Shaping an antibody against a universal stress protein

The target is a universal stress protein from Schaalia, and the sequence used may be just one domain of it.

Target sequence: MSVVVSYYGNIESDAALSEAIAQASARNTSLLVVLDSNSSGSQQLNAEGDQPLSRDEVEDRLWDALRGVALDVDVRRPTAGASMAETVLRVAERSSAQLIVLGLRPGGFAGTHIGPTAAQILLDAPCPVVTTTTHLRRDK

The binder is an antibody Fv, made of heavy and light variable domains.

Starting design: VH: EVQLQQSGAELVKPGASVKLSCTASGFTFTDYSMHWVKQRPEKGLEWIGRIMPFNGITKYDPKFQDKATITADTSSNTAYLQLSSLTSEDTAVYYCAGEGLLGDDYWGQGTTLTVSS VL: DIQMTQSPASLSASVGETVTITCRASGNLVDGVAWYQQKQGKSPQLLVYNEEPSTDGVPSRFSGSGSGTQYSLKINSLQPEDFGSYYCQHDENGEWTFGGGTKLEIK

Modelled complex:
């Protein structure tokens, strides 16, 4: 049994990771992180504002968030040719996940943005899905 | 330089217990999961289990659940494998391996355990 | 849980030949397999992870492939240093499962 979270190193998936850690702790279950270090599907720019985060920067952010977490944690990556959505859904099925946690990009005028990856996961998930946004996250 | 240095060969009697050690240097010990792997003569590799040293959480292959106990001491950067109620089936080379959270791994040189009357 | 059936158990080949080692999983894998090489008297070393070389130092003659339940390691143009044992491995939620191994010997 597990809580599954998708992670891209962006602000919305940082919030999702924080929520997934809280959920796994409350449920006394493991945390499975599906990491996209080479994604074309979600983009956060580096500190200079001109390039997507590097693989190393995404991994460093993930490690910083997981340091000191008192959970059984495992990290999975899509294989060549697999999408993040496919990988998240397969990991959730294989682990009998209790929950999938997704970060959603804050929307502008029309509200929260749901991209094709998040949409596929929401439609095909084998378990409940929780979504987070950054402007609703408590500071702590 | 990254190294996993394992304790020396052991010769023990059936029914006894043994504690093998694996000491890490050249990397931050608490950033790695420490795995133990058994290899009998002319047999393949068998995963025993692993520990996350930063929080002490373990997983075991069911075949070793009642045979093996894995511990870690973060102050000495050392992982341990304790094997109980030894039989001739426990005669093997035992490897430790450090797995980085994000995919890198390092292996110790192996410890030969011989269980003999 | 997932079991890995590796074949062949042993294989004889000459320098310069191309060989393929296969691994069958008992169920569909999410993220594929790793391939380890173990030379006589040495520790295992990771060659290929999820169809990619583990480091820049791994020769291009090693390639992994497969999906679902069927995976293979191909070694093109065998060199003398390639003889030894090979193991497939799957990581399921931090739990490792090895295939039975393939001993590759010089003909």
């Amino acid at each position: 049994m597990s809580v599954v979270v998708s992670y891209y190193g962006n602000i919305e998936s940082d919030a999702a990771l924080s929520e997934a850690i809280a959920q796994a702790s409350a449920r006394n279950t493991s945390l499975l992180v599906v990491l996209d270090s080479n994604s074309s599907g979600s983009q956060q720019l580096n500190a200079e504002g001109d390039q997507p985060l590097s693989r190393d920067e995404v991994e460093d952010r993930l490690w910083d968030a997981l340091r000191g977490v008192a959970l059984d944690v495992d990290v999975r990556r899509p294989t060549a040719g697999a999408s993040m959505a496919e990988t998240v859904l397969r990991v959730a099925e294989r682990s009998s996940a209790q929950l999938i946690v997704l970060g959603l990009r804050p929307g502008g005028f029309a509200g929260t943005h749901i991209g094709p990856t998040a949409a596929q996961i929401l439609l095909d998930a084998p378990c409940p899905v929780v979504t987070t946004t950054t402007h609703l996250r408590r500071d702590k | 330089e990254v190294q996993l240095q394992q304790s020396g060969a052991e010769l023990v009697k059936p029914g006894a217990s043994v504690k093998l050690s694996c000491t890490a240097s050249g990397f931050t010990f608490t950033d790695y999961s420490m795995h133990w792997v058994k290899q009998r003569p002319e047999k393949g590799l068998e995963w025993i289990g692993r520990i996350m040293p930063f929080n002490g959480i373990t997983k075991y292959d069911p075949k070793f659940q009642d045979k093996a106990t894995i511990t870690a001491d973060t102050s000495s950067n050392t992982a341990y494998l304790q094997l109980s109620s030894l039989t001739s089936e426990d005669t093997a080379v035992y490897y430790c391996a450090g797995e980085g959270l994000l995919g890198d791994d390092y292996w110790g040189q192996g410890t030969t355990l011989t269980v003999s009357s | 849980d997932i079991q890995m059936t590796q074949s062949p158990a042993s294989l004889s080949a000459s320098v310069g030949e191309t060989v393929t080692i296969t691994c069958r999983a008992s169920g569909n894998l999410v993220d594929g397999v790793a391939w380890y090489q173990q030379k006589q008297g040495k520790s295992p070393q990771l060659l290929v992870y999820n169809e990619e070389p583990s480091t820049d130092g791994v020769p291009s003659r090693f390639s992994g492939s497969g999906s679902g339940t069927q995976y293979s390691l191909k070694i093109n143009s065998l060199q003398p240093e390639d003889f030894g044992s090979y193991y497939c491995q799957h990581d399921e939620n931090g739990e490792w499962t090895f295939g039975g191994g393939t001993k590759l010997e010089i003909k």

The site spans strand residues Asp74 to Arg76, neighbouring loop residues such as Asp72 and Arg77, and helical residues including Glu59, Trp63 and Arg94. Numbering runs sequentially along each chain rather than by an antibody scheme. Binder residues are marked heavy or light, and all others belong to the target.

All structures here are predictions, and every outcome is computed from them rather than measured. Each round makes replacements in the parent, the best design so far.

Problem 1. Light Asp91, in CDR-L3, forms a salt bridge and a backbone hydrogen bond with Arg76, and lies near the like-charged Asp74. What does light D91Y do?

Solution. It scores above the parent and is carried forward. The tyrosine keeps the backbone bond but loses the salt bridge. Elsewhere, heavy Phe54 gains contact with Arg67 and light Asn93 leaves Leu32. Relieving the repulsion from Asp74 probably outweighs the lost ion pair.

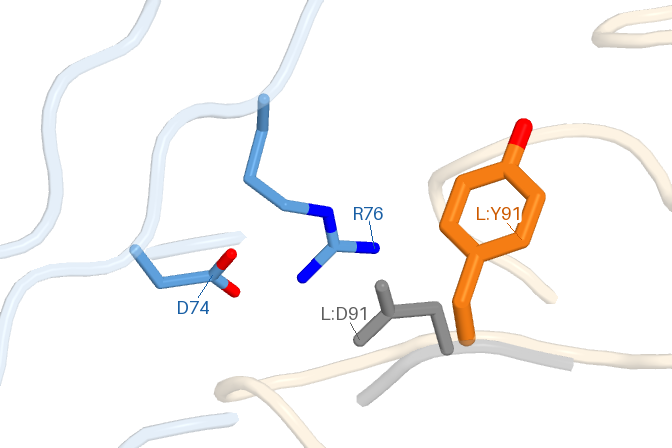
Light D91Y beside Asp74 and Arg76, with the old side chain gray, the new one orange and target residues blue. These views use one predicted model apiece and draw its polar contacts as dashes; the text follows the consensus of the predictions, so the two can differ.

Problem 2. Next door, light Glu92 lies against Arg76 and Arg94, forming a salt bridge with the latter. How does light E92V compare?

Solution. The variant scores below the parent and is dropped. Its placement on the target is too uncertain to read contacts from. A short, uncharged valine probably serves poorly between two arginines.

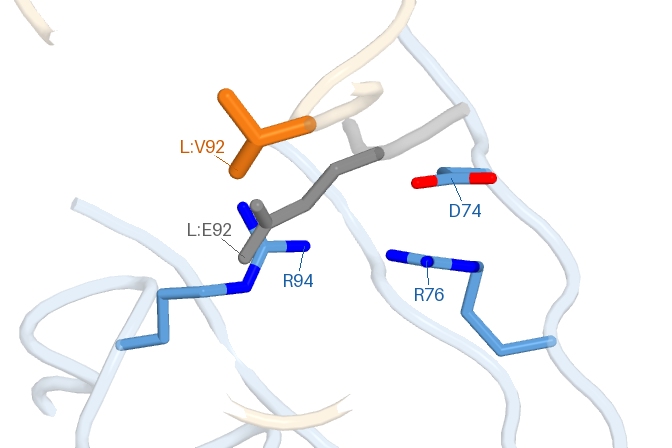
Light E92V with Asp74, Arg76 and Arg94.

Problem 3. Heavy Lys59 in CDR-H2 pairs with Asp72. Light Gly32 in CDR-L1 grazes Thr79, while light Asn50 in CDR-L2 brushes Arg77, Thr79 and Ala80. What follows from heavy K59H/light G32L/light N50S?

Solution. Together they score far below the parent, which stays. No reliable complex is predicted. Histidine may forfeit the salt bridge, or leucine may crowd the space glycine leaves, but this round cannot separate the causes.

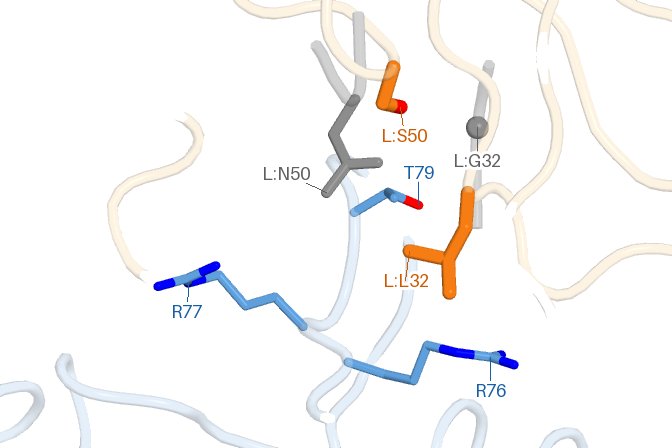
Light N50S/G32L near Arg76, Arg77 and Thr79.

Problem 4. Heavy Met52, in CDR-H2, rests on Asp72 and Val73. Where does heavy M52L land?

Solution. It scores above the parent and takes its place. Leucine only skims Leu71, Asp72 and Val73, and heavy Phe54 loses Arg67, so the contacts do not explain the gain. Perhaps a less flexible hydrophobic side chain suits the loop.

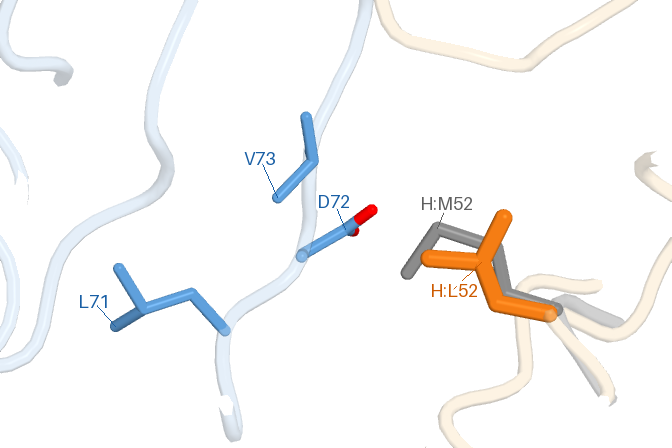
Heavy M52L next to Leu71, Asp72 and Val73.

Problem 5. Light Val30, in CDR-L1, nestles against Arg90, Val91 and Arg94 on a target helix. What is the effect of light V30K?

Solution. Scoring far below the parent, it is discarded. The prediction settles on no dependable arrangement. Lysine would bring positive charge between two arginines and remove a compact hydrophobic partner for Val91, both likely penalties.

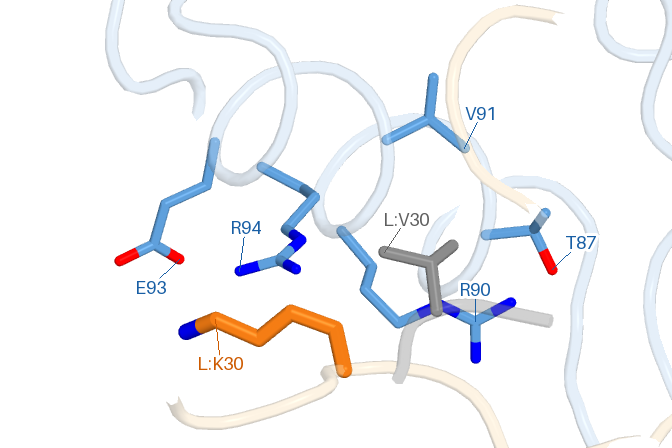
Light V30K facing Arg90, Val91 and Arg94.

Problem 6. In CDR-H3, heavy Glu99 and Gly100 make no lasting target contact, and heavy Leu102 leans on Glu59. How does heavy E99K/G100H/L102Y fare?

Solution. The combination scores above the parent, and all three replacements are kept. Heavy Lys99 has no stable contact, heavy His100 grazes Glu59, and heavy Tyr102 meets Leu35, Glu59 and Arg77, hydrogen bonding to Glu59. Light Asp31 reaches Thr79, light Tyr91 bonds to Asp74 and heavy Phe54 regains Arg67, while heavy Leu101 loses a backbone bond to Arg77. A less acidic loop may suit the surroundings of Glu59, but no single replacement can take the credit.

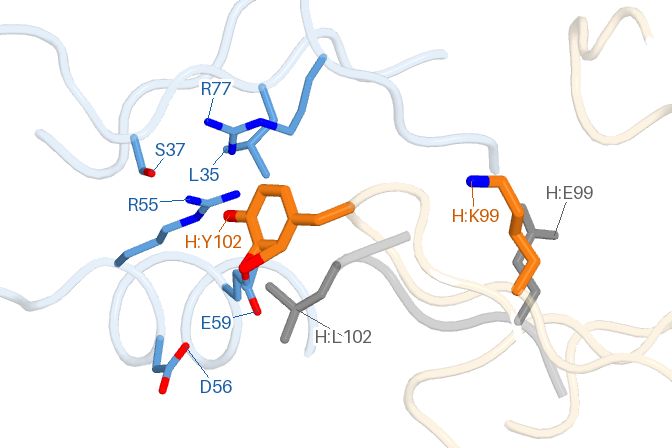
Heavy L102Y/E99K with Leu35, Glu59 and Arg77.

Problem 7. Heavy Arg50, in CDR-H2, also forms a salt bridge with Asp72. What happens with heavy R50N?

Solution. This design scores far below the parent and is set aside. Asparagine holds no steady contact with the target, and light Val30 slips off Val91. The likely reason is that pairing with Asp72 takes both length and positive charge, and asparagine has neither.

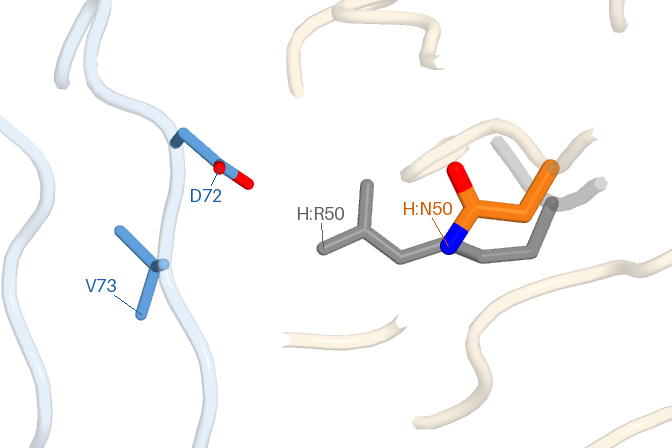
Heavy R50N near Asp72 and Val73.

Problem 8. Heavy Tyr102 contacts Leu35, Glu59 and Arg77, with a hydrogen bond to Glu59. What does heavy Y102W change?

Solution. It scores about level with the parent, so tyrosine stays. Tryptophan touches the same residues and trades the Glu59 bond for a backbone bond to Arg77, while light Asp31 loses Thr79. The tyrosine hydroxyl seems dispensable.

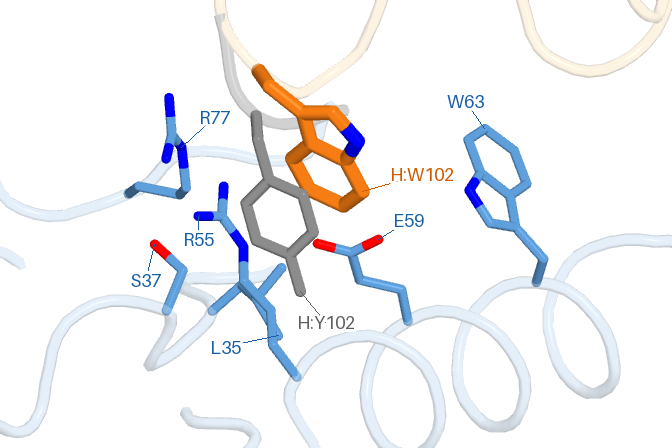
Heavy Y102W among Leu35, Glu59, Trp63 and Arg77.

Problem 9. Heavy Y102K puts a charged chain in place of that same ring on Leu35, Glu59 and Arg77. How does it compare?

Solution. The result is roughly a tie, and the parent remains. Lysine lies along Glu59 and forms a salt bridge with Asp60. Heavy Leu101 recovers its bond to Arg77, while light Val30 and light Glu92 lose packing against Arg94, among other shifts. These gains and losses may cancel.

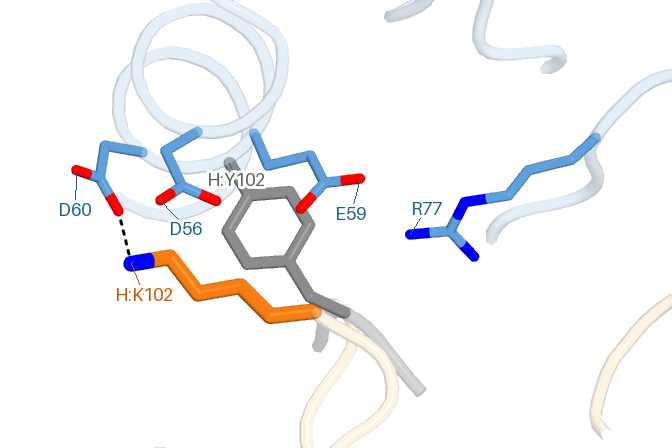
Heavy Y102K near Glu59, Asp60 and Arg77, with the old binder laid onto the new pose.

Problem 10. Heavy Thr30, in CDR-H1, has only glancing contact with Trp63 and Arg67. What comes of heavy T30S?

Solution. The score hardly moves, and threonine is retained. Serine still brushes Trp63, suggesting that the missing methyl group contributes little at this edge.

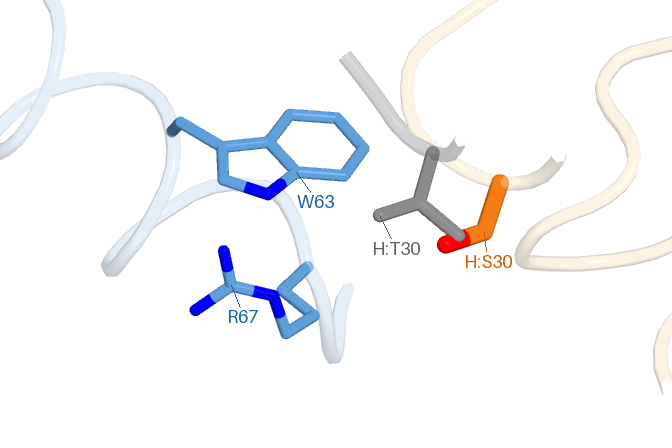
Heavy T30S beside Trp63 and Arg67.

Problem 11. Heavy Y102L restores the starting leucine where tyrosine meets Leu35, Glu59 and Arg77. Where does it stand?

Solution. It scores on a par with the parent, which is unchanged. Leucine contacts Glu59 and Val75 and makes a backbone bond to Arg77. With four different side chains performing alike, the position appears tolerant. The gain in round 6 therefore probably owes more to heavy Lys99, heavy His100 or both.

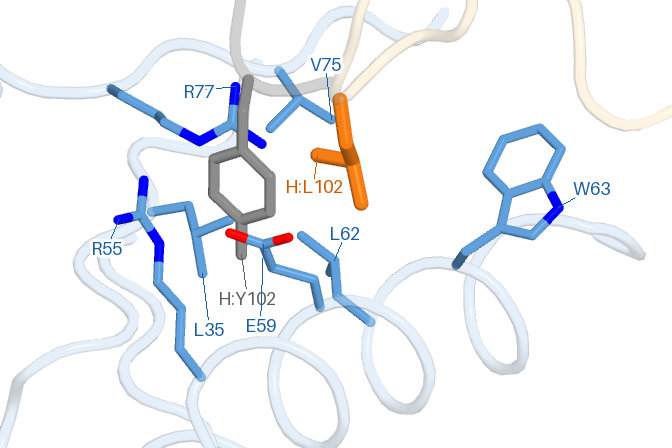
Heavy Y102L with Leu35, Glu59, Val75 and Arg77.

Problem 12. Heavy Leu101, in CDR-H3, sits against Glu59, Trp63 and Val75. What does heavy L101F bring?

Solution. It scores much the same as the parent and is not adopted. Phenylalanine keeps Trp63 and Val75, exchanging Glu59 for Asp74. Either hydrophobic side chain seems to cover this patch adequately.

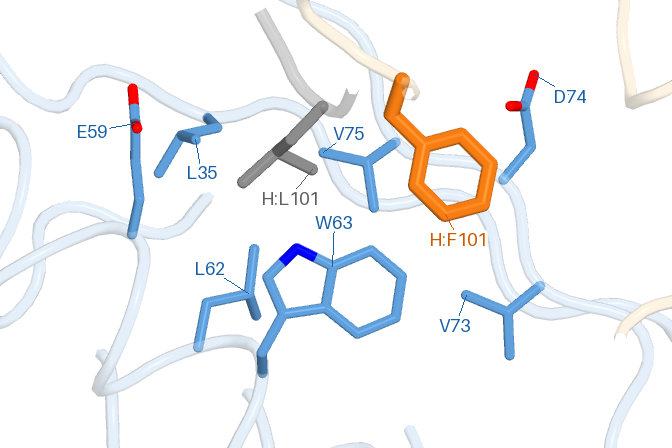
Heavy L101F near Trp63, Asp74 and Val75.

Problem 13. Light Asn50 now rests on Thr79. How does light N50S do alone?

Solution. There is no clear difference, so asparagine stays. Serine keeps the Thr79 contact. This points toward heavy K59H or light G32L as the trouble in round 3, although the parent has changed since then.

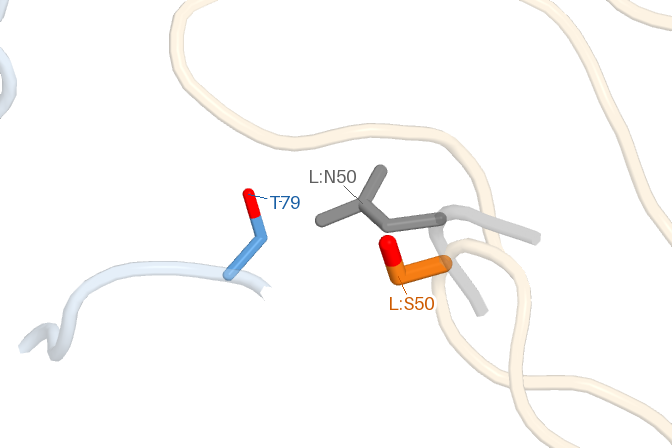
Light N50S against Thr79.

Problem 14. Heavy Asp31, in CDR-H1, forms a salt bridge with Arg67. What results from heavy D31H?

Solution. The variant scores above the parent and is kept. Histidine gives up the salt bridge and settles against Trp63, while heavy His100 gains a hydrogen bond to Glu59. Heavy Phe54 loses Arg67, and light Gly94 loses its backbone bond to Asp74. Ring packing on the tryptophan, with less negative charge near the acidic helix, may explain the improvement.

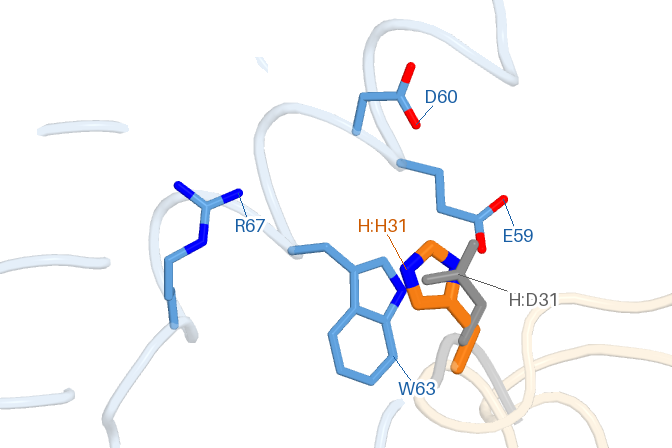
Heavy D31H with Glu59, Asp60, Trp63 and Arg67.

The best design overall carries heavy D31H/M52L/E99K/G100H/L102Y and light D91Y. It scores far above the start, and its interface is predicted with confidence.

Final design: VH: EVQLQQSGAELVKPGASVKLSCTASGFTFTHYSMHWVKQRPEKGLEWIGRILPFNGITKYDPKFQDKATITADTSSNTAYLQLSSLTSEDTAVYYCAGKHLYGDDYWGQGTTLTVSS VL: DIQMTQSPASLSASVGETVTITCRASGNLVDGVAWYQQKQGKSPQLLVYNEEPSTDGVPSRFSGSGSGTQYSLKINSLQPEDFGSYYCQHYENGEWTFGGGTKLEIK

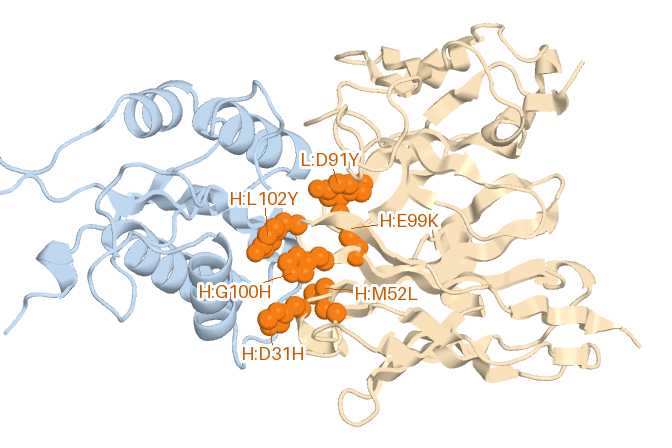
The final complex, with the target pale blue, the binder pale orange and side chains that differ from the start as orange spheres.

The predictions favor a binder that matches charge locally. Asp72 wants a long, positive partner at heavy 50, and probably at heavy 59 too. The helix bearing Arg90, Val91 and Arg94 suits a compact hydrophobic residue at light 30 and an acid at light 92. Near Asp74, tyrosine is preferred to aspartate at light 91.

Around Trp63, Val73 and Val75, the models favor histidine at heavy 31, leucine at heavy 52 and a hydrophobic residue at heavy 101. Heavy Lys99 and His100 are best kept together, since their effects are not separated. Heavy 102 accepts varied side chains, and heavy 30 and light 50 tolerate serine. For predicted binding, avoid removing the charged partners of Asp72 and Arg94, placing lysine against the arginine-bearing helix, or putting an acid right beside Asp74.